Designing a nanobody against the response regulatory domain of AruS

The surface this nanobody covers is a patch of helices and adjoining loops, where nonpolar leucine, methionine and alanine side chains lie among charged ones. It belongs to the response regulatory domain of the sensor histidine kinase AruS from Pseudomonas aeruginosa.

Target sequence: EVLLVEDVALNREVAQGLLERDGHRVMLAEDAGPALALCRQRRFDLILLDMHLPGMAGLELCAGIRRQLDGLNRATPIFAFTASIQPDMVRRYFAAGMQGVLGKPLRMDELRRALGEVG

Starting nanobody: QVQLQESGGGSVQAGGSLTLSCAASGYTSNLIFVGWFRQAPGKENEGVAAILLFIPDETYADSVKGRFTISRDNAKDTVYLRMNSLKPEDTAIYYCASDLNWTSPGDDYDYWGQGTQVTVSS

The predicted pose of the binder on its target:
């Protein structure tokens, strides 16, 4: 099961459709508050974080998920989901404890590789 | 540098209440998280409650849910832990801890206070 955190409705629909077509169950969150609530309610196999959320950066949300005392996803793989993949930012994502970076628009070959690598 | 100072500890009877304070001083603008941790004699340090400073989100250990409330006073750079319905099992040294932004992943925290003793007697 995959948590997708994305505030743009069209992007959510496209990514959800691709994931579901590939056989994954998807839960959706529009911003950080709902995402944190879901992370207390159920454990995911992967979390995809939009790095440009309203009112916060994705790095802040990643830190929040990792530090939830009552959370179920402190060790869950988190991938950055971003329109701009820059080497300096990729290093920061991994230093923050993320396990991968996926570009927008979502490409199924890269998604399948990333999902296969995390198991 | 950031310094954290706990206060408000003491002795109470079971069922009583205490409020702990964690005052932050120094260069505090980059802090992302403040948490309360406790260590009873012979036990490992455990998280009690935490608050994210950039999103109003509070988190609690299962053992204290419904009894403890964490809050912050933005004007005073102070985080509070209100502890109600205290039990002897809550006896411990309570510490506050915090992080700078994204440079301290995992359970490593950049700053710790000196601790304040809470003793709950039957």
């Amino acid at each position: 099961e995959v948590l997708l955190v994305e505030d743009v409705a069209l992007n959510r629909e496209v990514a959800q459709g691709l994931l579901e077509r590939d056989g994954h169950r998807v839960m959706l969150a529009e911003d950080a508050g709902p995402a944190l609530a879901l992370c207390r309610q159920r454990r995911f196999d992967l979390i995809l974080l939009d790095m440009h959320l309203p009112g916060m950066a994705g790095l802040e949300l990643c830190a929040g998920i990792r530090r939830q005392l009552d959370g179920l996803n402190r060790a869950t793989p988190i991938f950055a989901f971003t329109a701009s993949i820059q080497p300096d930012m990729v290093r920061r994502y991994f230093a923050a404890g993320m396990q991968g970076v996926l570009g927008k628009p979502l490409r199924m070959d890269e998604l399948r590789r990333a999902l296969g690598e995390v198991g | 540098q950031v310094q954290l100072q706990e206060s408000g500890g003491g002795s109470v009877q079971a069922g009583g209440s205490l409020t702990l304070s964690c005052a932050a001083s120094g260069y505090t603008s980059n802090l992302i998280f403040v948490g309360w941790f406790r260590q009873a004699p012979g036990k490992e340090n455990e998280g009690v409650a935490a608050i994210l400073l950039f999103i109003p989100d509070e988190t609690y250990a299962d053992s204290v849910k419904g009894r403890f409330t964490i809050s912050r006073d933005n004007a005073k750079d102070t985080v509070y832990l209100r502890m109600n319905s205290l039990k002897p099992e809550d006896t411990a040294i309570y510490y506050c801890a915090s992080d700078l932004n994204w440079t301290s992943p995992g359970d490593d925290y950049d700053y710790w206070g000196q601790g304040t003793q809470v003793t709950v007697s039957s």

Every structure and binding outcome here comes from computation, and none has been measured. Residues are numbered sequentially along each chain, not by an antibody scheme. Each step makes one or more swaps in the incumbent, the best binder so far, and is judged against it. CDR1, CDR2 and CDR3 are the binder's recognition loops.

Step 1 is p.Asp57Glu/p.Thr59Leu/p.Trp102Ile. In CDR2, Asp57 touches target Leu36 and forms a salt bridge with Arg40, while Thr59 rests on target Gln68 and Leu69 and hydrogen-bonds to Leu69 and Asp70. In CDR3, Trp102 lies against target Leu59 and Glu60. Do these swaps strengthen the binder's hold?

Prediction: No, binding gets weaker. The variant cannot be placed reliably on the target. Leucine cannot make threonine's side-chain hydrogen bonds, which may matter, but any of the three swaps could be responsible.

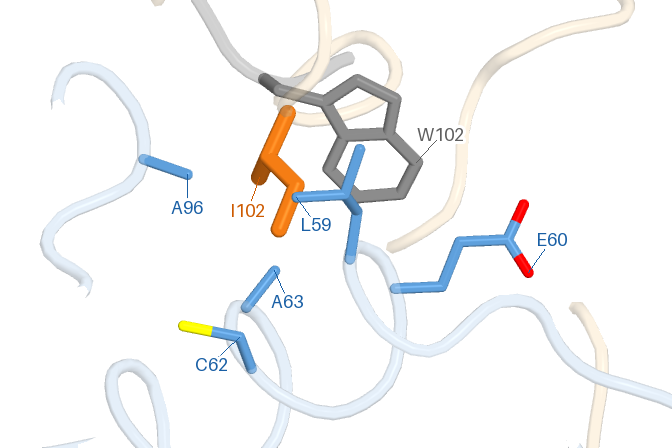
The p.Trp102Ile swap near target Leu59 and Glu60, with the old side chain gray, the new one orange and target residues blue. Each close-up shows one of several predicted models, with close polar atoms joined by dashes; some don't hold up in repeat predictions, and the text doesn't count them.

Step 2 is p.Asp57Glu/p.Tyr109Trp. Binder Asp57 pairs with target Arg40, and Tyr109 in CDR3 leans on target Arg67. Would these swaps be an upgrade?

Prediction: No, a downgrade, with no dependable bound structure. Both swaps preserve chemical character while adding size, so a poorer fit at either site is plausible.

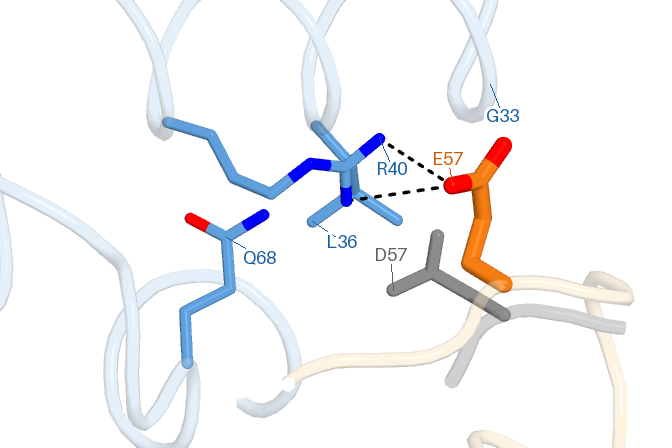
The p.Asp57Glu swap beside target Leu36 and Arg40.

Step 3 is p.Phe33Ile/p.Thr103Glu/p.Ser104Leu. Phe33 in CDR1 rests against target Arg67. In CDR3, Ser104 grazes that arginine and Thr103 has no regular partner. Is this variant affinity-enhancing, affinity-reducing or neutral?

Prediction: Affinity-enhancing, and it becomes the incumbent. Ile33 keeps the contact with target Arg67, Leu104 brushes target Ala95 and Ala96, and Glu103 finds no steady partner. These modest changes do not clearly explain the gain, and no single swap can claim it.

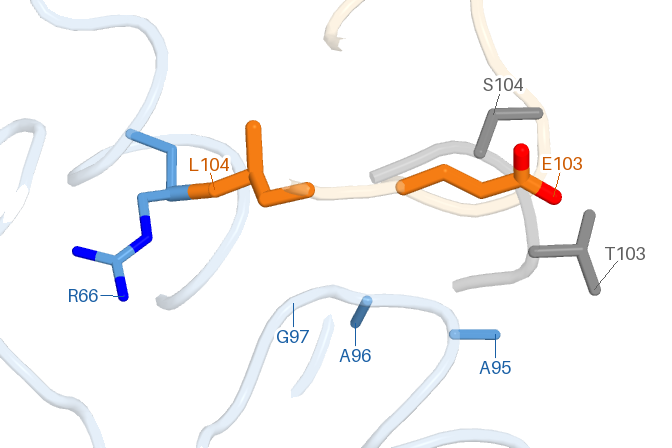
The p.Thr103Glu/p.Ser104Leu swaps near target Ala95 and Ala96, with the old binder laid onto the new pose.

Step 4 is p.Asn30Val, at a CDR1 position that only skims target Met56. Before it goes on an order sheet, does it hurt binding?

Prediction: No, it is essentially neutral, and the incumbent stays. Val30 makes no lasting contact, and the asparagine probably had little to lose.

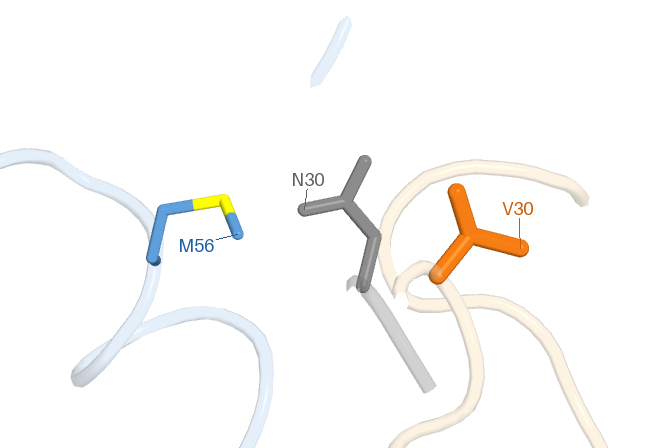
The p.Asn30Val swap near target Met56.

Step 5 is p.Ile55Gly. In the incumbent, this CDR2 isoleucine nestles against target Ala32, Glu60 and Leu61, and its backbone hydrogen-bonds to Glu60. Does the swap push affinity up or down?

Prediction: Down, a long way, and no trustworthy pose emerges. Glycine removes the side chain and frees the backbone, so it probably costs both packing and loop shape.

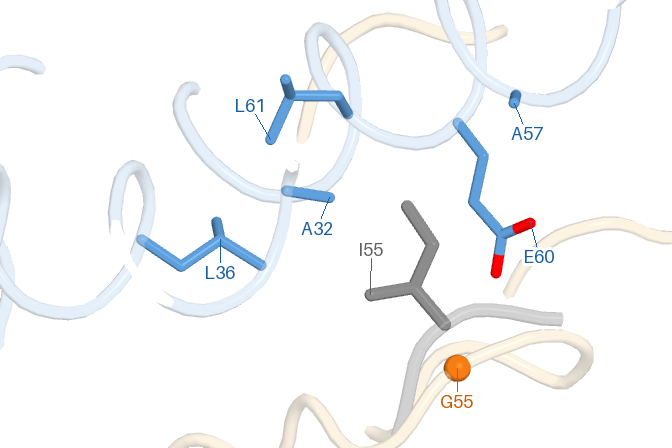
The p.Ile55Gly variant laid onto the earlier pose, near target Ala32, Glu60 and Leu61.

Step 6 is p.Asn30Leu/p.Ile33Gln/p.Leu104Arg. Binder Ile33 sits against target Arg67, while Asn30 skims target Met56 and Leu104 skims target Ala95 and Ala96. Does this set tighten the binder's grip?

Prediction: No, binding gets much weaker, and the binder's placement is uncertain. A polar residue at 33 or a new positive charge near the target's arginines could be to blame.

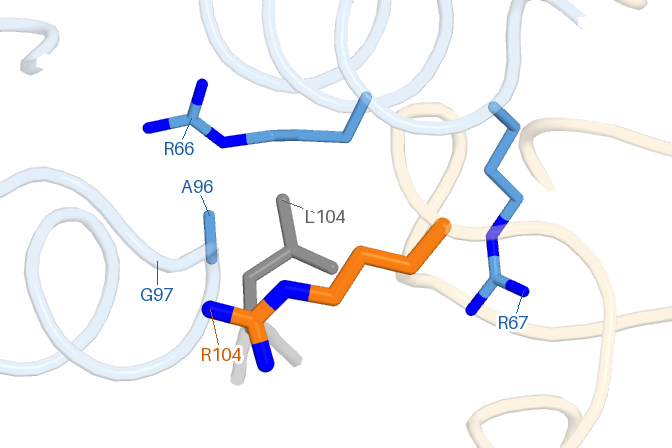
The p.Leu104Arg swap laid onto the earlier pose, near target Arg66 and Arg67.

Step 7 is p.Asp99Ser/p.Tyr109Gly. Both CDR3 residues meet target Arg67, Asp99 through a salt bridge and Tyr109 through packing. Suppose someone makes both swaps: is that an upgrade?

Prediction: No, a downgrade, without a reliable pose. Removing a charge and a ring together likely leaves target Arg67 with too little support.

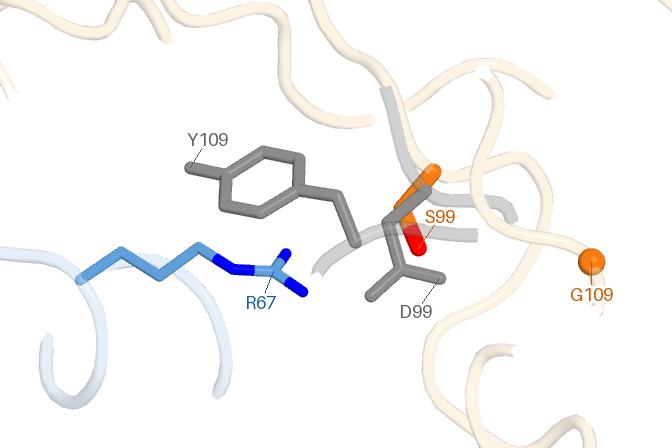
The p.Asp99Ser/p.Tyr109Gly swaps around target Arg67.

Step 8 is p.Ile33Met/p.Phe54Met/p.Asp57Phe. Binder Ile33 touches target Arg67, Phe54 in CDR2 meets target Glu60 through packing and a backbone hydrogen bond, and Asp57 pairs with target Arg40. Does this variant class as enhancing, reducing or neutral?

Prediction: Strongly affinity-reducing, with no convincing complex. Phenylalanine cannot form the salt bridge to target Arg40, a plausible cause, though the methionines may contribute.

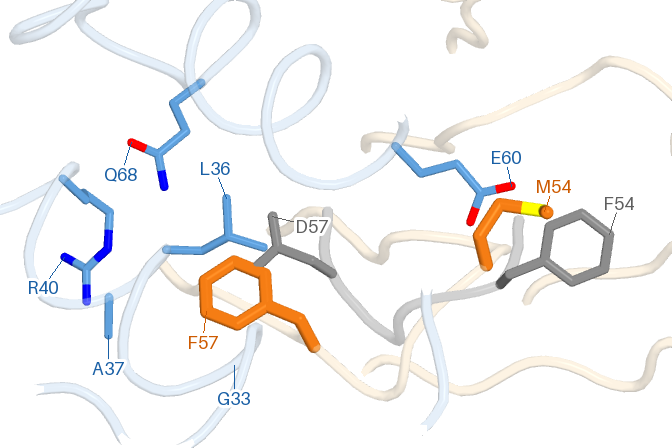
The p.Phe54Met/p.Asp57Phe swaps near target Leu36, Arg40 and Glu60.

Step 9 is p.Ile55Thr/p.Leu104Asn. Binder Ile55 lies against target Ala32, Glu60 and Leu61, and Leu104 just reaches target Ala95 and Ala96. Before ordering this pair, should we expect binding to suffer?

Prediction: No, it is about neutral, and neither swap is kept. Thr55 retains the backbone bond to target Glu60 and adds another hydrogen bond to it. Asn104 grazes target Arg67 and Ala95, and binder Gly106 gains a backbone bond to that arginine. The new bonds may offset lost packing, and threonine, unlike glycine, keeps isoleucine's branched shape.

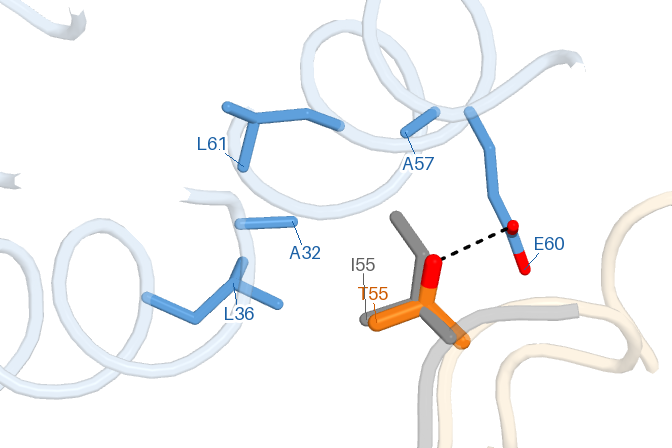
The p.Ile55Thr swap among target Ala32, Glu60 and Leu61.

Step 10 is p.Phe54Ser. Binder Phe54 rests on target Glu60 and makes a backbone hydrogen bond to it. Which way, in your opinion, does affinity move?

Prediction: Neither direction, it seems, so the incumbent stands. Ser54 keeps the backbone bond and adds a hydrogen bond to target Glu60, while binder Ile32 settles against target Ala63. These contacts apparently make up for the ring.

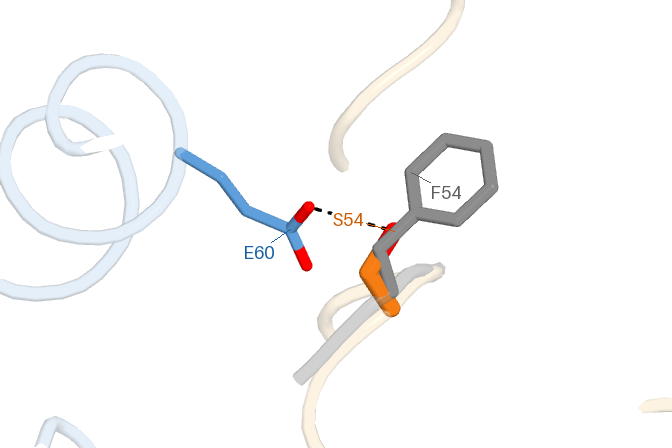
The p.Phe54Ser swap beside target Glu60.

Step 11 is p.Leu104Val, shortening the CDR3 residue that brushes target Ala95 and Ala96. Does it strengthen the hold?

Prediction: No, binding stays roughly where it was, and leucine remains. Val104 meets target Ala63, binder Pro105 meets target Gly97, and binder Gly106 gains a backbone bond to target Arg67. The added contacts bring no clear benefit and do not reveal why.

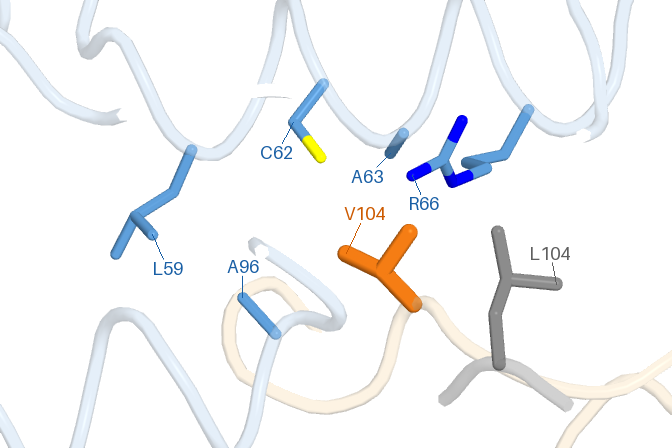
The p.Leu104Val swap near target Ala63 and Ala96, with the old binder laid onto the new pose.

Step 12 is p.Ile33Glu/p.Phe54His/p.Ile55Arg. Binder Ile33 contacts target Arg67, Phe54 contacts target Glu60, and Ile55 contacts target Ala32, Glu60 and Leu61. Would this trio be an upgrade?

Prediction: No, a severe downgrade, with no credible pose. The new charges look complementary to the target's, but burying charged groups means stripping away their water, which may cost more than pairing repays.

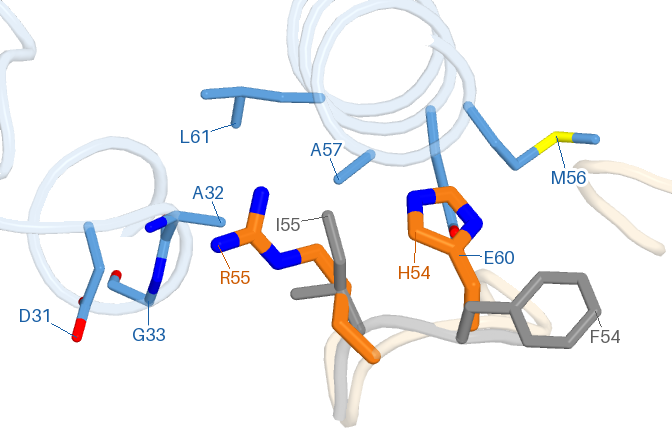
The p.Phe54His/p.Ile55Arg swaps laid onto the earlier pose, near target Ala32, Glu60 and Leu61.

Step 13 is p.Asp99Val, replacing the CDR3 aspartate that forms a salt bridge with target Arg67. How would you classify it: enhancing, reducing or neutral?

Prediction: Affinity-enhancing, and it joins the incumbent. Val99 presses against target Arg67, binder Ile33 shifts from that arginine to target Ala63, and binder Trp102 gains contact with target Met56 and Leu59. Arginine has a hydrocarbon stem as well as a charged tip, and nonpolar packing seems to suit it better here than the salt bridge.

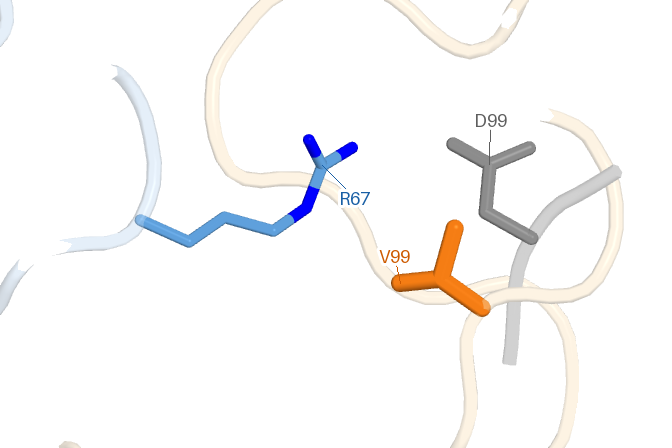
The p.Asp99Val swap beside target Arg67.

Step 14 is p.Ala50Gln/p.Glu58Met/p.Leu104Phe. In CDR2, Ala50 grazes target Leu69 and Glu58 makes a backbone hydrogen bond to target Arg40. Leu104 now makes one to target Arg67. Before this variant is ordered, does it hurt binding?

Prediction: Yes, binding suffers badly. Gln50 reaches target Arg67, and binder Ile32 and Asn101 pick up target Met56. However, Met58 and Phe104 make only glancing contacts in place of the backbone bonds, and binder Glu103 loses the salt bridge it has in the incumbent with target Arg92. The added bulk may shift the binder off these polar contacts.

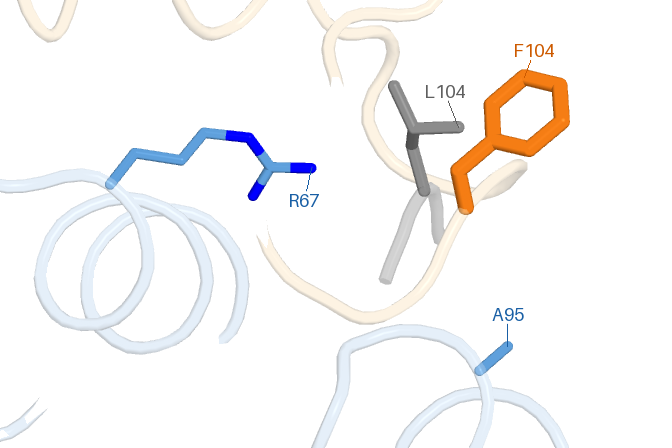
The p.Leu104Phe swap near target Arg67 and Ala95.

Step 15 is p.Thr59Arg/p.Val99Asn/p.Pro105Ile. Binder Thr59 hydrogen-bonds to target Leu69 and Asp70, Val99 lies on target Arg67, and Pro105 skims that arginine and target Ala95 through Gly97. Does affinity go up or down?

Prediction: Sharply down, with no settled pose. Arginine probably cannot reproduce threonine's close bonding, asparagine makes position 99 polar again, and losing proline may loosen CDR3. Their effects cannot be separated.

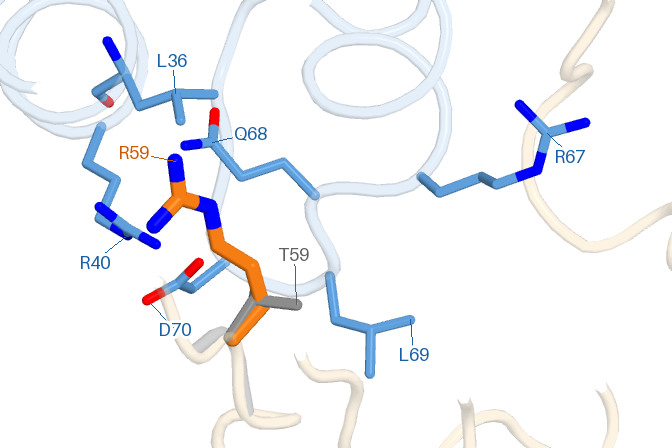
The p.Thr59Arg swap laid onto the earlier pose, near target Gln68, Leu69 and Asp70.

Step 16 is p.Pro56Ser/p.Trp102Pro. Pro56 in CDR2 has no consistent partner, and Trp102 in CDR3 covers target Met56 and Leu59. Do these swaps strengthen the hold on the target?

Prediction: Yes, binding strengthens, and both are carried forward. Ser56 also lacks a steady partner, and Pro102 touches only target Leu59. Contacts do not explain the gain, though removing one proline and adding another may favor better-fitting loop shapes.

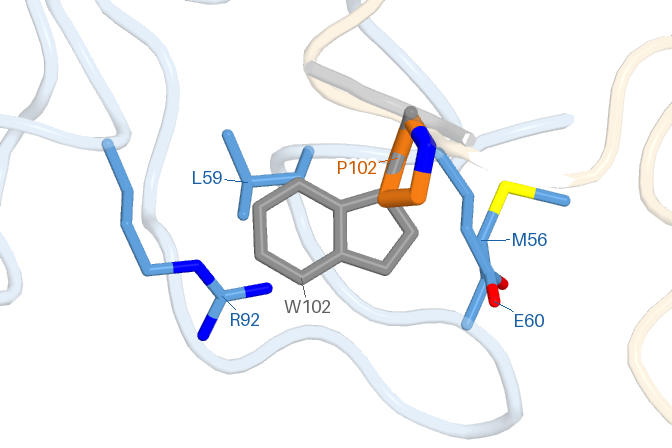
The p.Trp102Pro swap near target Met56 and Leu59.

Step 17 is p.Ile55Leu/p.Thr59Met. Binder Ile55 now rests on target Ala32, while Thr59 lies along target Gln68 and Leu69 and hydrogen-bonds to Leu69 and Asp70. Suppose both are swapped: is that an upgrade?

Prediction: No, a large downgrade. Leu55 touches target Ala32 and Met56, and Met59 keeps the packing but loses the hydrogen bonds. Target Asp70 also loses its salt bridge to binder framework residue Lys65 and ends up near the like-charged binder Asp62. Disruption of this polar network is the likeliest cause, although neither swap is tested alone.

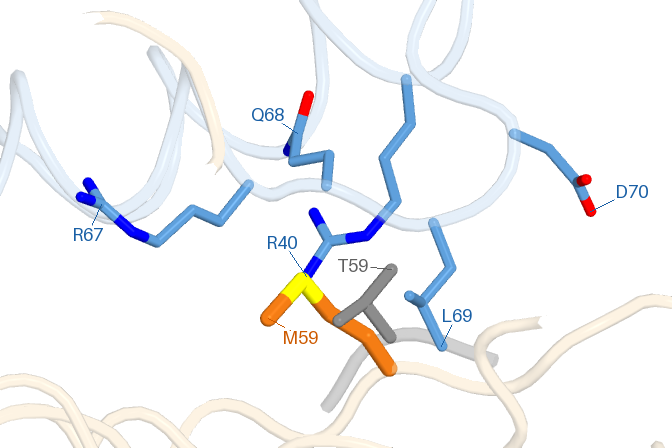
The p.Thr59Met swap beside target Gln68, Leu69 and Asp70.

The best design overall comes from step 16 and carries p.Phe33Ile/p.Pro56Ser/p.Asp99Val/p.Trp102Pro/p.Thr103Glu/p.Ser104Leu. It is predicted to bind far better than the starting nanobody, with moderate confidence in the modelled interface.

Final sequence: QVQLQESGGGSVQAGGSLTLSCAASGYTSNLIIVGWFRQAPGKENEGVAAILLFISDETYADSVKGRFTISRDNAKDTVYLRMNSLKPEDTAIYYCASVLNPELPGDDYDYWGQGTQVTVSS

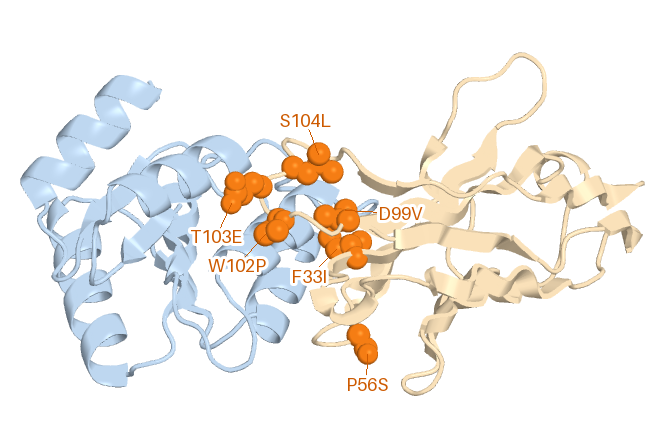
The whole final complex, with the target pale blue, the binder pale orange and side chains that differ from the start as orange spheres.

The predictions favor a binder that surrounds target Arg67 with nonpolar or aromatic side chains, here Ile33, Val99 and Tyr109, while binder positions 104, 106 and 108 supply backbone hydrogen bonds. Valine at 99 is the only gain traced to a single swap. Nearby, the favored design sets Pro102 against target Leu59 and pairs the acidic Glu103 and Asp107 with target Arg92 and Arg74, respectively.

On the CDR2 side, the predictions favor short polar residues: Thr59 on the target's Gln68 to Asp70 loop, supported by framework Lys65, and Asp57 against target Arg40. Every variant that changes binder position 57 or 59 fares worse, though always alongside other swaps. Position 55 appears to need a compact branched side chain such as isoleucine or threonine, whereas 30 accepts valine, 54 accepts serine, and 104 accepts valine or asparagine.

The clearest thing to avoid is glycine at binder position 55. On the weaker evidence of combined swaps, the predictions also disfavor longer side chains at 57 and 59, polar ones at 33, and arginine or phenylalanine at 104.